Researcher: The target is a putative bacterial metallo-hydrolase: MLIAGFPAGAWGTNCYLVAPAAGEECVIIDPGHQAAQGVEETLKKHRLKPVAVVLTHGHIDHVASVVPVCGAHDVPAWIHPEDRYMMSDPEKALGRSIGMPLMGELTVGEPDDVKELADGALLKLAGLEFGVAHAPGHTKGSVTFRMPEAADVPQVLFSGDLLFAGSVGRTDLPGGDHAELLASLARVCLPLDDSTVVLSGHGPQTTIGRERASNPYLHGMDAPRRGM

The starting binder is a nanobody: QVQLVESGGGLVQPGGSLRLSCAASRSLSDFLMMGWYRQAPGKERESVASHYGNYGPYYADSVKGRFTISRDNAKNTVYLQMNSLKPEDTAVYYCTTIDEETLTRSWGQGTQVTVSS

How does it sit, numbering each chain sequentially rather than by an antibody scheme?

Modeller: All structures and outcomes here are computed, so experiments might show something different. The binder's Leu32, Ile98 and Leu103 gather around Val197 on a target strand. Binder Tyr37 and Arg105 hydrogen-bond to the target's Ser195 in a neighbouring loop, while the CDR2 tyrosines lie against the target helix that includes Arg210.

Researcher: The first trial is Leu32Lys, in CDR1, where leucine rests against the target's Val197 and Thr207. Would one anticipate weaker binding than with the starting design?

Modeller: Yes, weaker binding is anticipated, so the start remains the incumbent. No reliable pose emerges, but a charged amine is probably a poor partner for valine.

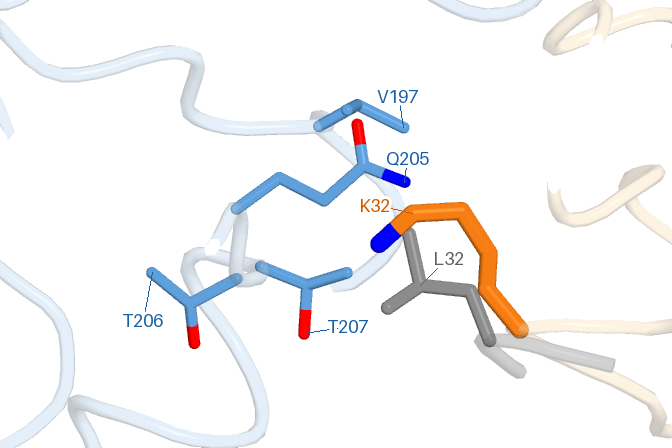
Leu32Lys, with the old side chain gray, the new one orange, and target Val197, Gln205, Thr206 and Thr207 blue. Here and below, any dashes link polar atoms that lie close in one sampled model; the text follows the consensus of the predictions, so the two can differ.

Researcher: Arg105 in CDR3 pairs backbone to backbone with target Asp152 and hydrogen-bonds to Ser195. What happens to affinity with Arg105Gly?

Modeller: Predicted affinity falls. The variant cannot be placed with confidence. Glycine removes the side chain and may also loosen the backbone that pairs with the target.

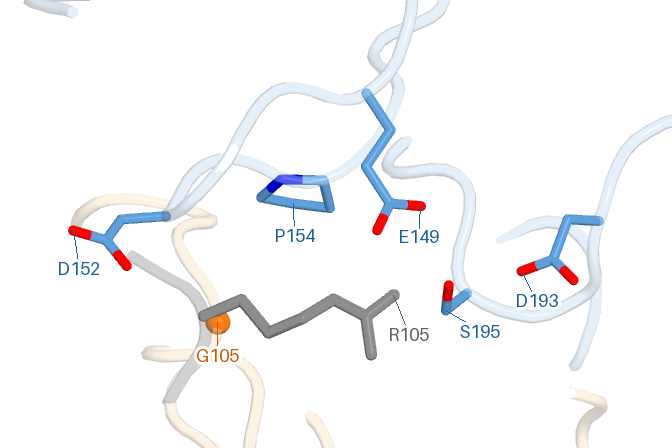
Arg105Gly, laid onto the earlier design's pose, near target Glu149, Asp152 and Ser195.

Researcher: Asp99 in CDR3 makes no consistent contact with the target. Before I order Asp99Leu, does it hurt binding?

Modeller: No, it is predicted to help greatly, and this variant becomes the incumbent. Leucine makes no lasting contact either, so direct contacts don't explain the gain. Perhaps it steadies CDR3, or shedding a negative charge eases the approach to an acidic site.

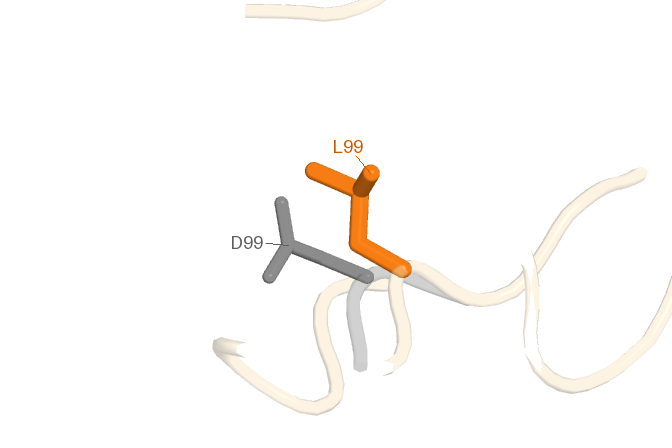
Asp99Leu, with no target residue close enough to be drawn.

Researcher: In this incumbent, Arg105 lies against target Glu149 and forms a salt bridge with it, besides bonding to Asp152 and Ser195. Following Arg105Gln, how does the binder compare?

Modeller: It is predicted to bind worse. Glutamine keeps the bonds to Asp152 and Ser195 and touches target Pro154, but loses Glu149. Contacts also shift elsewhere, with binder Ser50 losing its hydrogen bond to target Asp194. The missing positive charge may contribute to the decline.

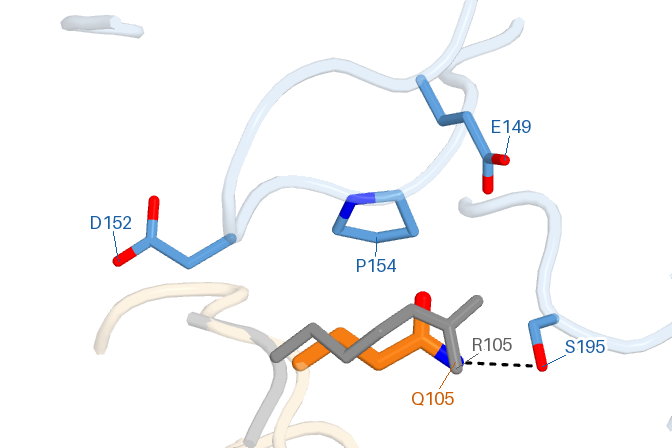
Arg105Gln beside target Glu149, Asp152, Pro154 and Ser195.

Researcher: Arg105Phe replaces that same partner of Glu149, Asp152 and Ser195. Would one anticipate it binding less well than the incumbent?

Modeller: Yes, far weaker binding is anticipated. There is no dependable pose to inspect, but a rigid, nonpolar ring seems ill suited to such polar neighbours.

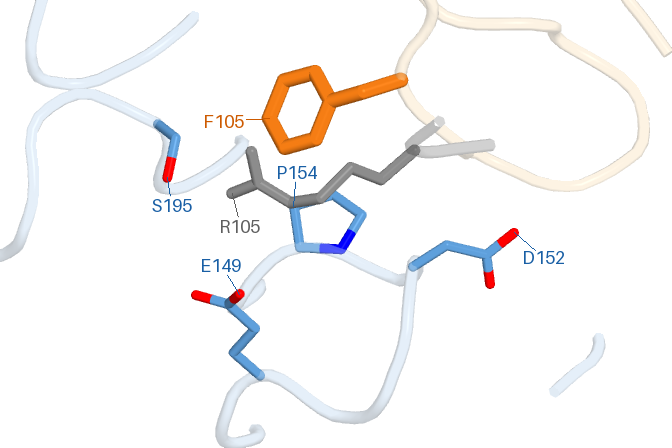
Arg105Phe beside target Glu149, Asp152, Pro154 and Ser195.

Researcher: Binder Leu32 now touches target Val197, Thr206 and Thr207. What happens to affinity when Leu32Phe is introduced?

Modeller: Computed affinity falls sharply, and the binder's placement is uncertain. Taken with the lysine result, this suggests the spot needs leucine's shape as well as its nonpolar character.

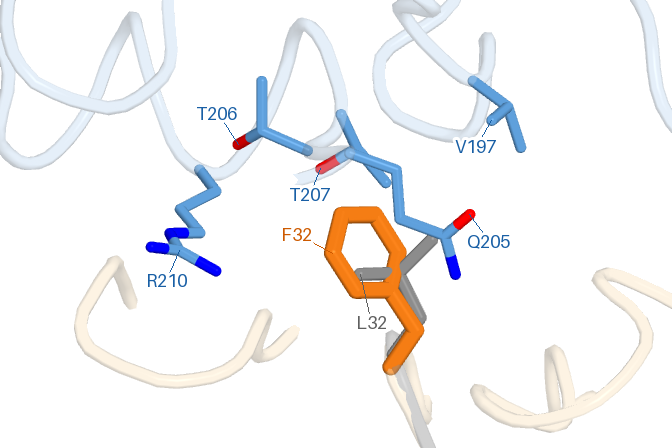
Leu32Phe, laid onto the earlier design's pose, near target Val197, Thr206 and Thr207.

Researcher: Arg105Lys keeps a positive charge where arginine meets target Glu149, Asp152 and Ser195. Before it goes on the order sheet, does it hurt?

Modeller: Yes, predicted binding suffers. Lysine retains the salt bridge and both hydrogen bonds and adds contact with target Pro154, so its own contacts don't explain the loss. However, binder Ser50 and Tyr52 lose their hydrogen bonds to target Asp194. Arginine's longer reach and flat guanidinium group may seat the binder in a way that charge alone cannot.

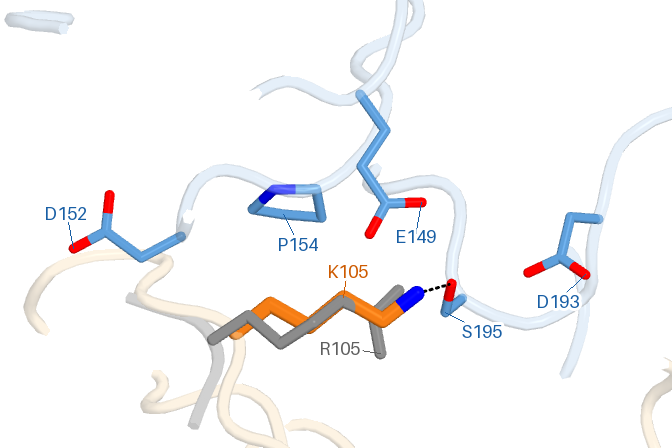
Arg105Lys beside target Glu149, Asp152, Pro154 and Ser195.

Researcher: Leu103 in CDR3 nestles against target Val197 and Leu199. Following Leu103Ser, how does the binder compare with the incumbent?

Modeller: It is expected to bind far worse, and no trustworthy pose is found. Small, polar serine probably leaves those hydrophobic strand residues uncovered.

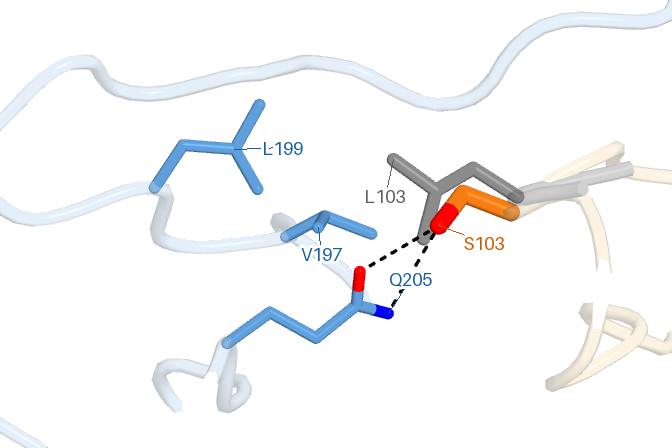
Leu103Ser beside target Val197, Leu199 and Gln205.

Researcher: Met33 in CDR1 leans on target Ser195. Would one anticipate weaker binding from Met33Asp?

Modeller: Yes, much weaker binding is anticipated. The pose is too uncertain to read contacts from, but aspartate would give up nonpolar bulk and put a negative charge near target Asp194.

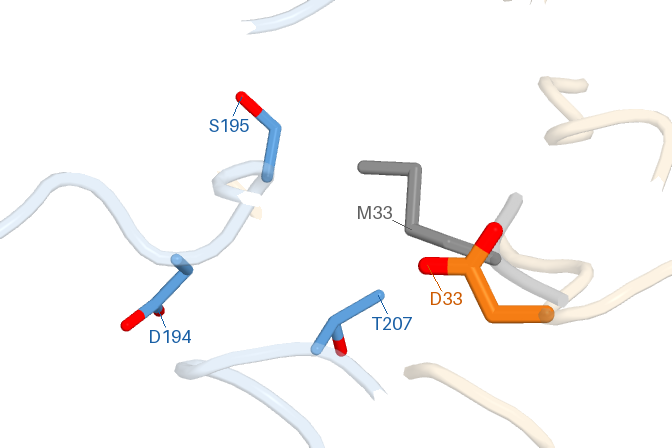
Met33Asp beside target Asp194, Ser195 and Thr207.

Researcher: Ser50 in CDR2 hydrogen-bonds to target Asp194. What does Ser50Pro do to affinity?

Modeller: Modelled affinity drops steeply, with no convincing bound arrangement. Proline lacks both the hydroxyl and a backbone NH, and its ring may distort the binder's local fold.

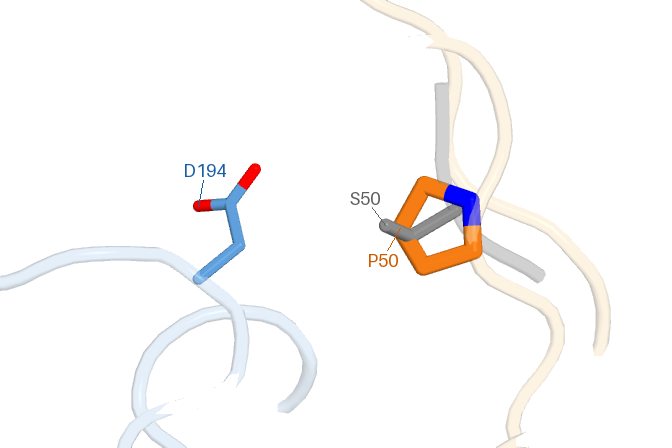
Ser50Pro beside target Asp194.

Researcher: Met33Ala shortens the side chain resting on target Ser195. Before I order it, does it hurt binding?

Modeller: Yes, binding is predicted to suffer badly, and the pose is again unresolved. Alanine adds no charge, so lost bulk may be the problem it shares with aspartate.

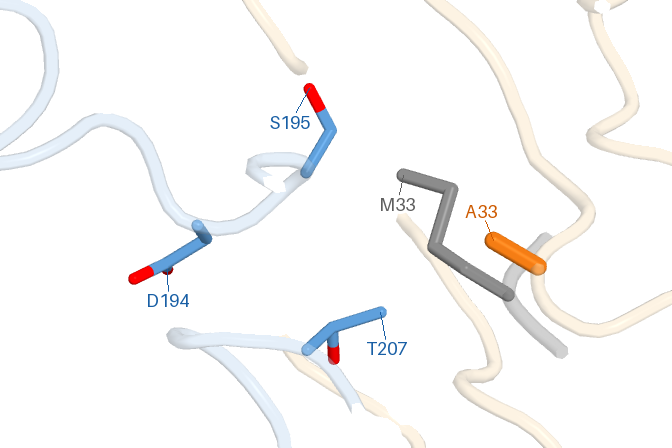
Met33Ala beside target Asp194, Ser195 and Thr207.

Researcher: Met33Phe puts a ring at that same contact with Ser195. How does this binder compare with the incumbent?

Modeller: It is predicted to bind better and becomes the incumbent, carrying Asp99Leu with it. Phenylalanine keeps Ser195 and also reaches target Asp194 and Thr207. Binder Ser50 and Tyr52 lose their hydrogen bonds to Asp194, while Tyr52 gains one to the backbone of target Arg210. Fuller packing probably outweighs the losses, consistent with both smaller residues faring poorly.

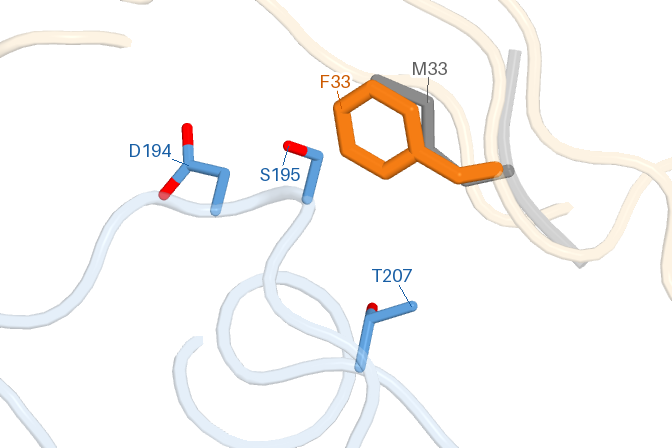
Met33Phe beside target Asp194, Ser195 and Thr207.

Researcher: Tyr58 in CDR2 lies against target Asp194 and Arg212. Would one anticipate the Tyr58Ser variant binding less well?

Modeller: No, one would anticipate better binding, and the edit joins the incumbent. Serine trades the ring's packing for a hydrogen bond to Asp194. Elsewhere, binder Ser47 loses a hydrogen bond to Asp194, and Tyr52 loses its bond to the target's Arg210 backbone. A compact hydroxyl donor may suit the carboxylate better than a bulky ring does.

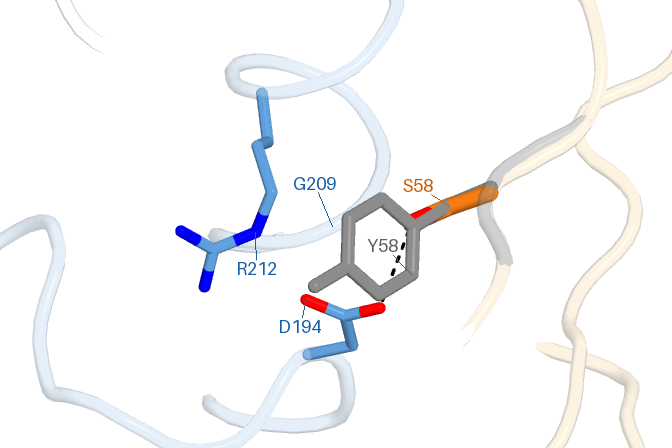
Tyr58Ser beside target Asp194, Gly209 and Arg212.

Researcher: Ile98 in CDR3 touches target Pro154, Ser195 and Val197. What happens to affinity with Ile98Val?

Modeller: Predicted affinity holds about steady, and the incumbent keeps isoleucine. Valine, one carbon smaller, touches only Pro154, suggesting that this position's other contacts add little.

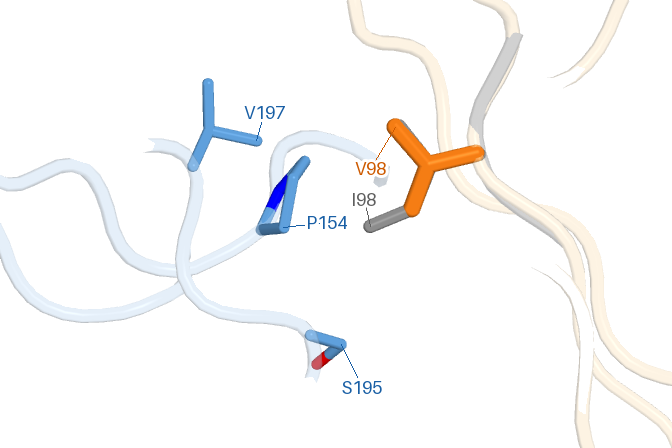
Ile98Val beside target Pro154, Ser195 and Val197.

Researcher: Which design is best overall?

Modeller: Met33Phe+Tyr58Ser+Asp99Leu, which has a confidently modelled interface and is predicted to bind far better than the start. Its sequence is: QVQLVESGGGLVQPGGSLRLSCAASRSLSDFLFMGWYRQAPGKERESVASHYGNYGPSYADSVKGRFTISRDNAKNTVYLQMNSLKPEDTAVYYCTTILEETLTRSWGQGTQVTVSS

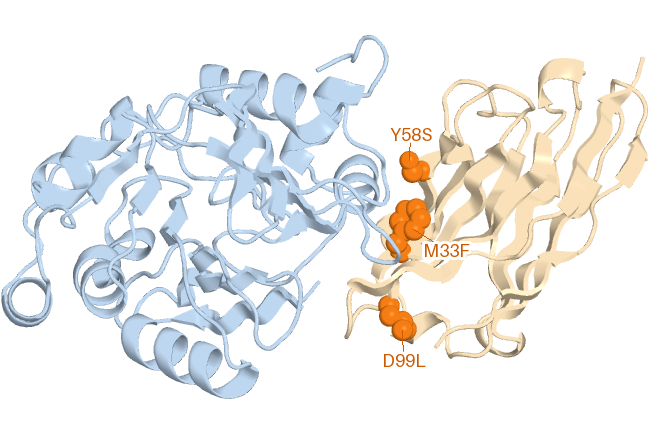
The whole final complex, with the target pale blue, the binder pale orange, and the side chains from Met33Phe+Tyr58Ser+Asp99Leu as orange spheres.

Researcher: What does this target want from a binder?

Modeller: The predictions favor a nonpolar centre with polar contacts around it. Leucines at binder positions 32 and 103 cover target Val197, Leu199 and Thr207, and a large nonpolar residue at 33, phenylalanine being the best tried, fills the space by target Ser195. At binder position 105, facing target Glu149, they favor arginine even over lysine, and at 58 a serine that bonds to target Asp194. They strongly prefer leucine to aspartate at 99, despite its lack of steady contact, and accept isoleucine or valine at 98.

On the binder, they argue against lysine or phenylalanine at 32, small or acidic residues at 33, proline at 50, serine at 103, and every replacement tried for Arg105.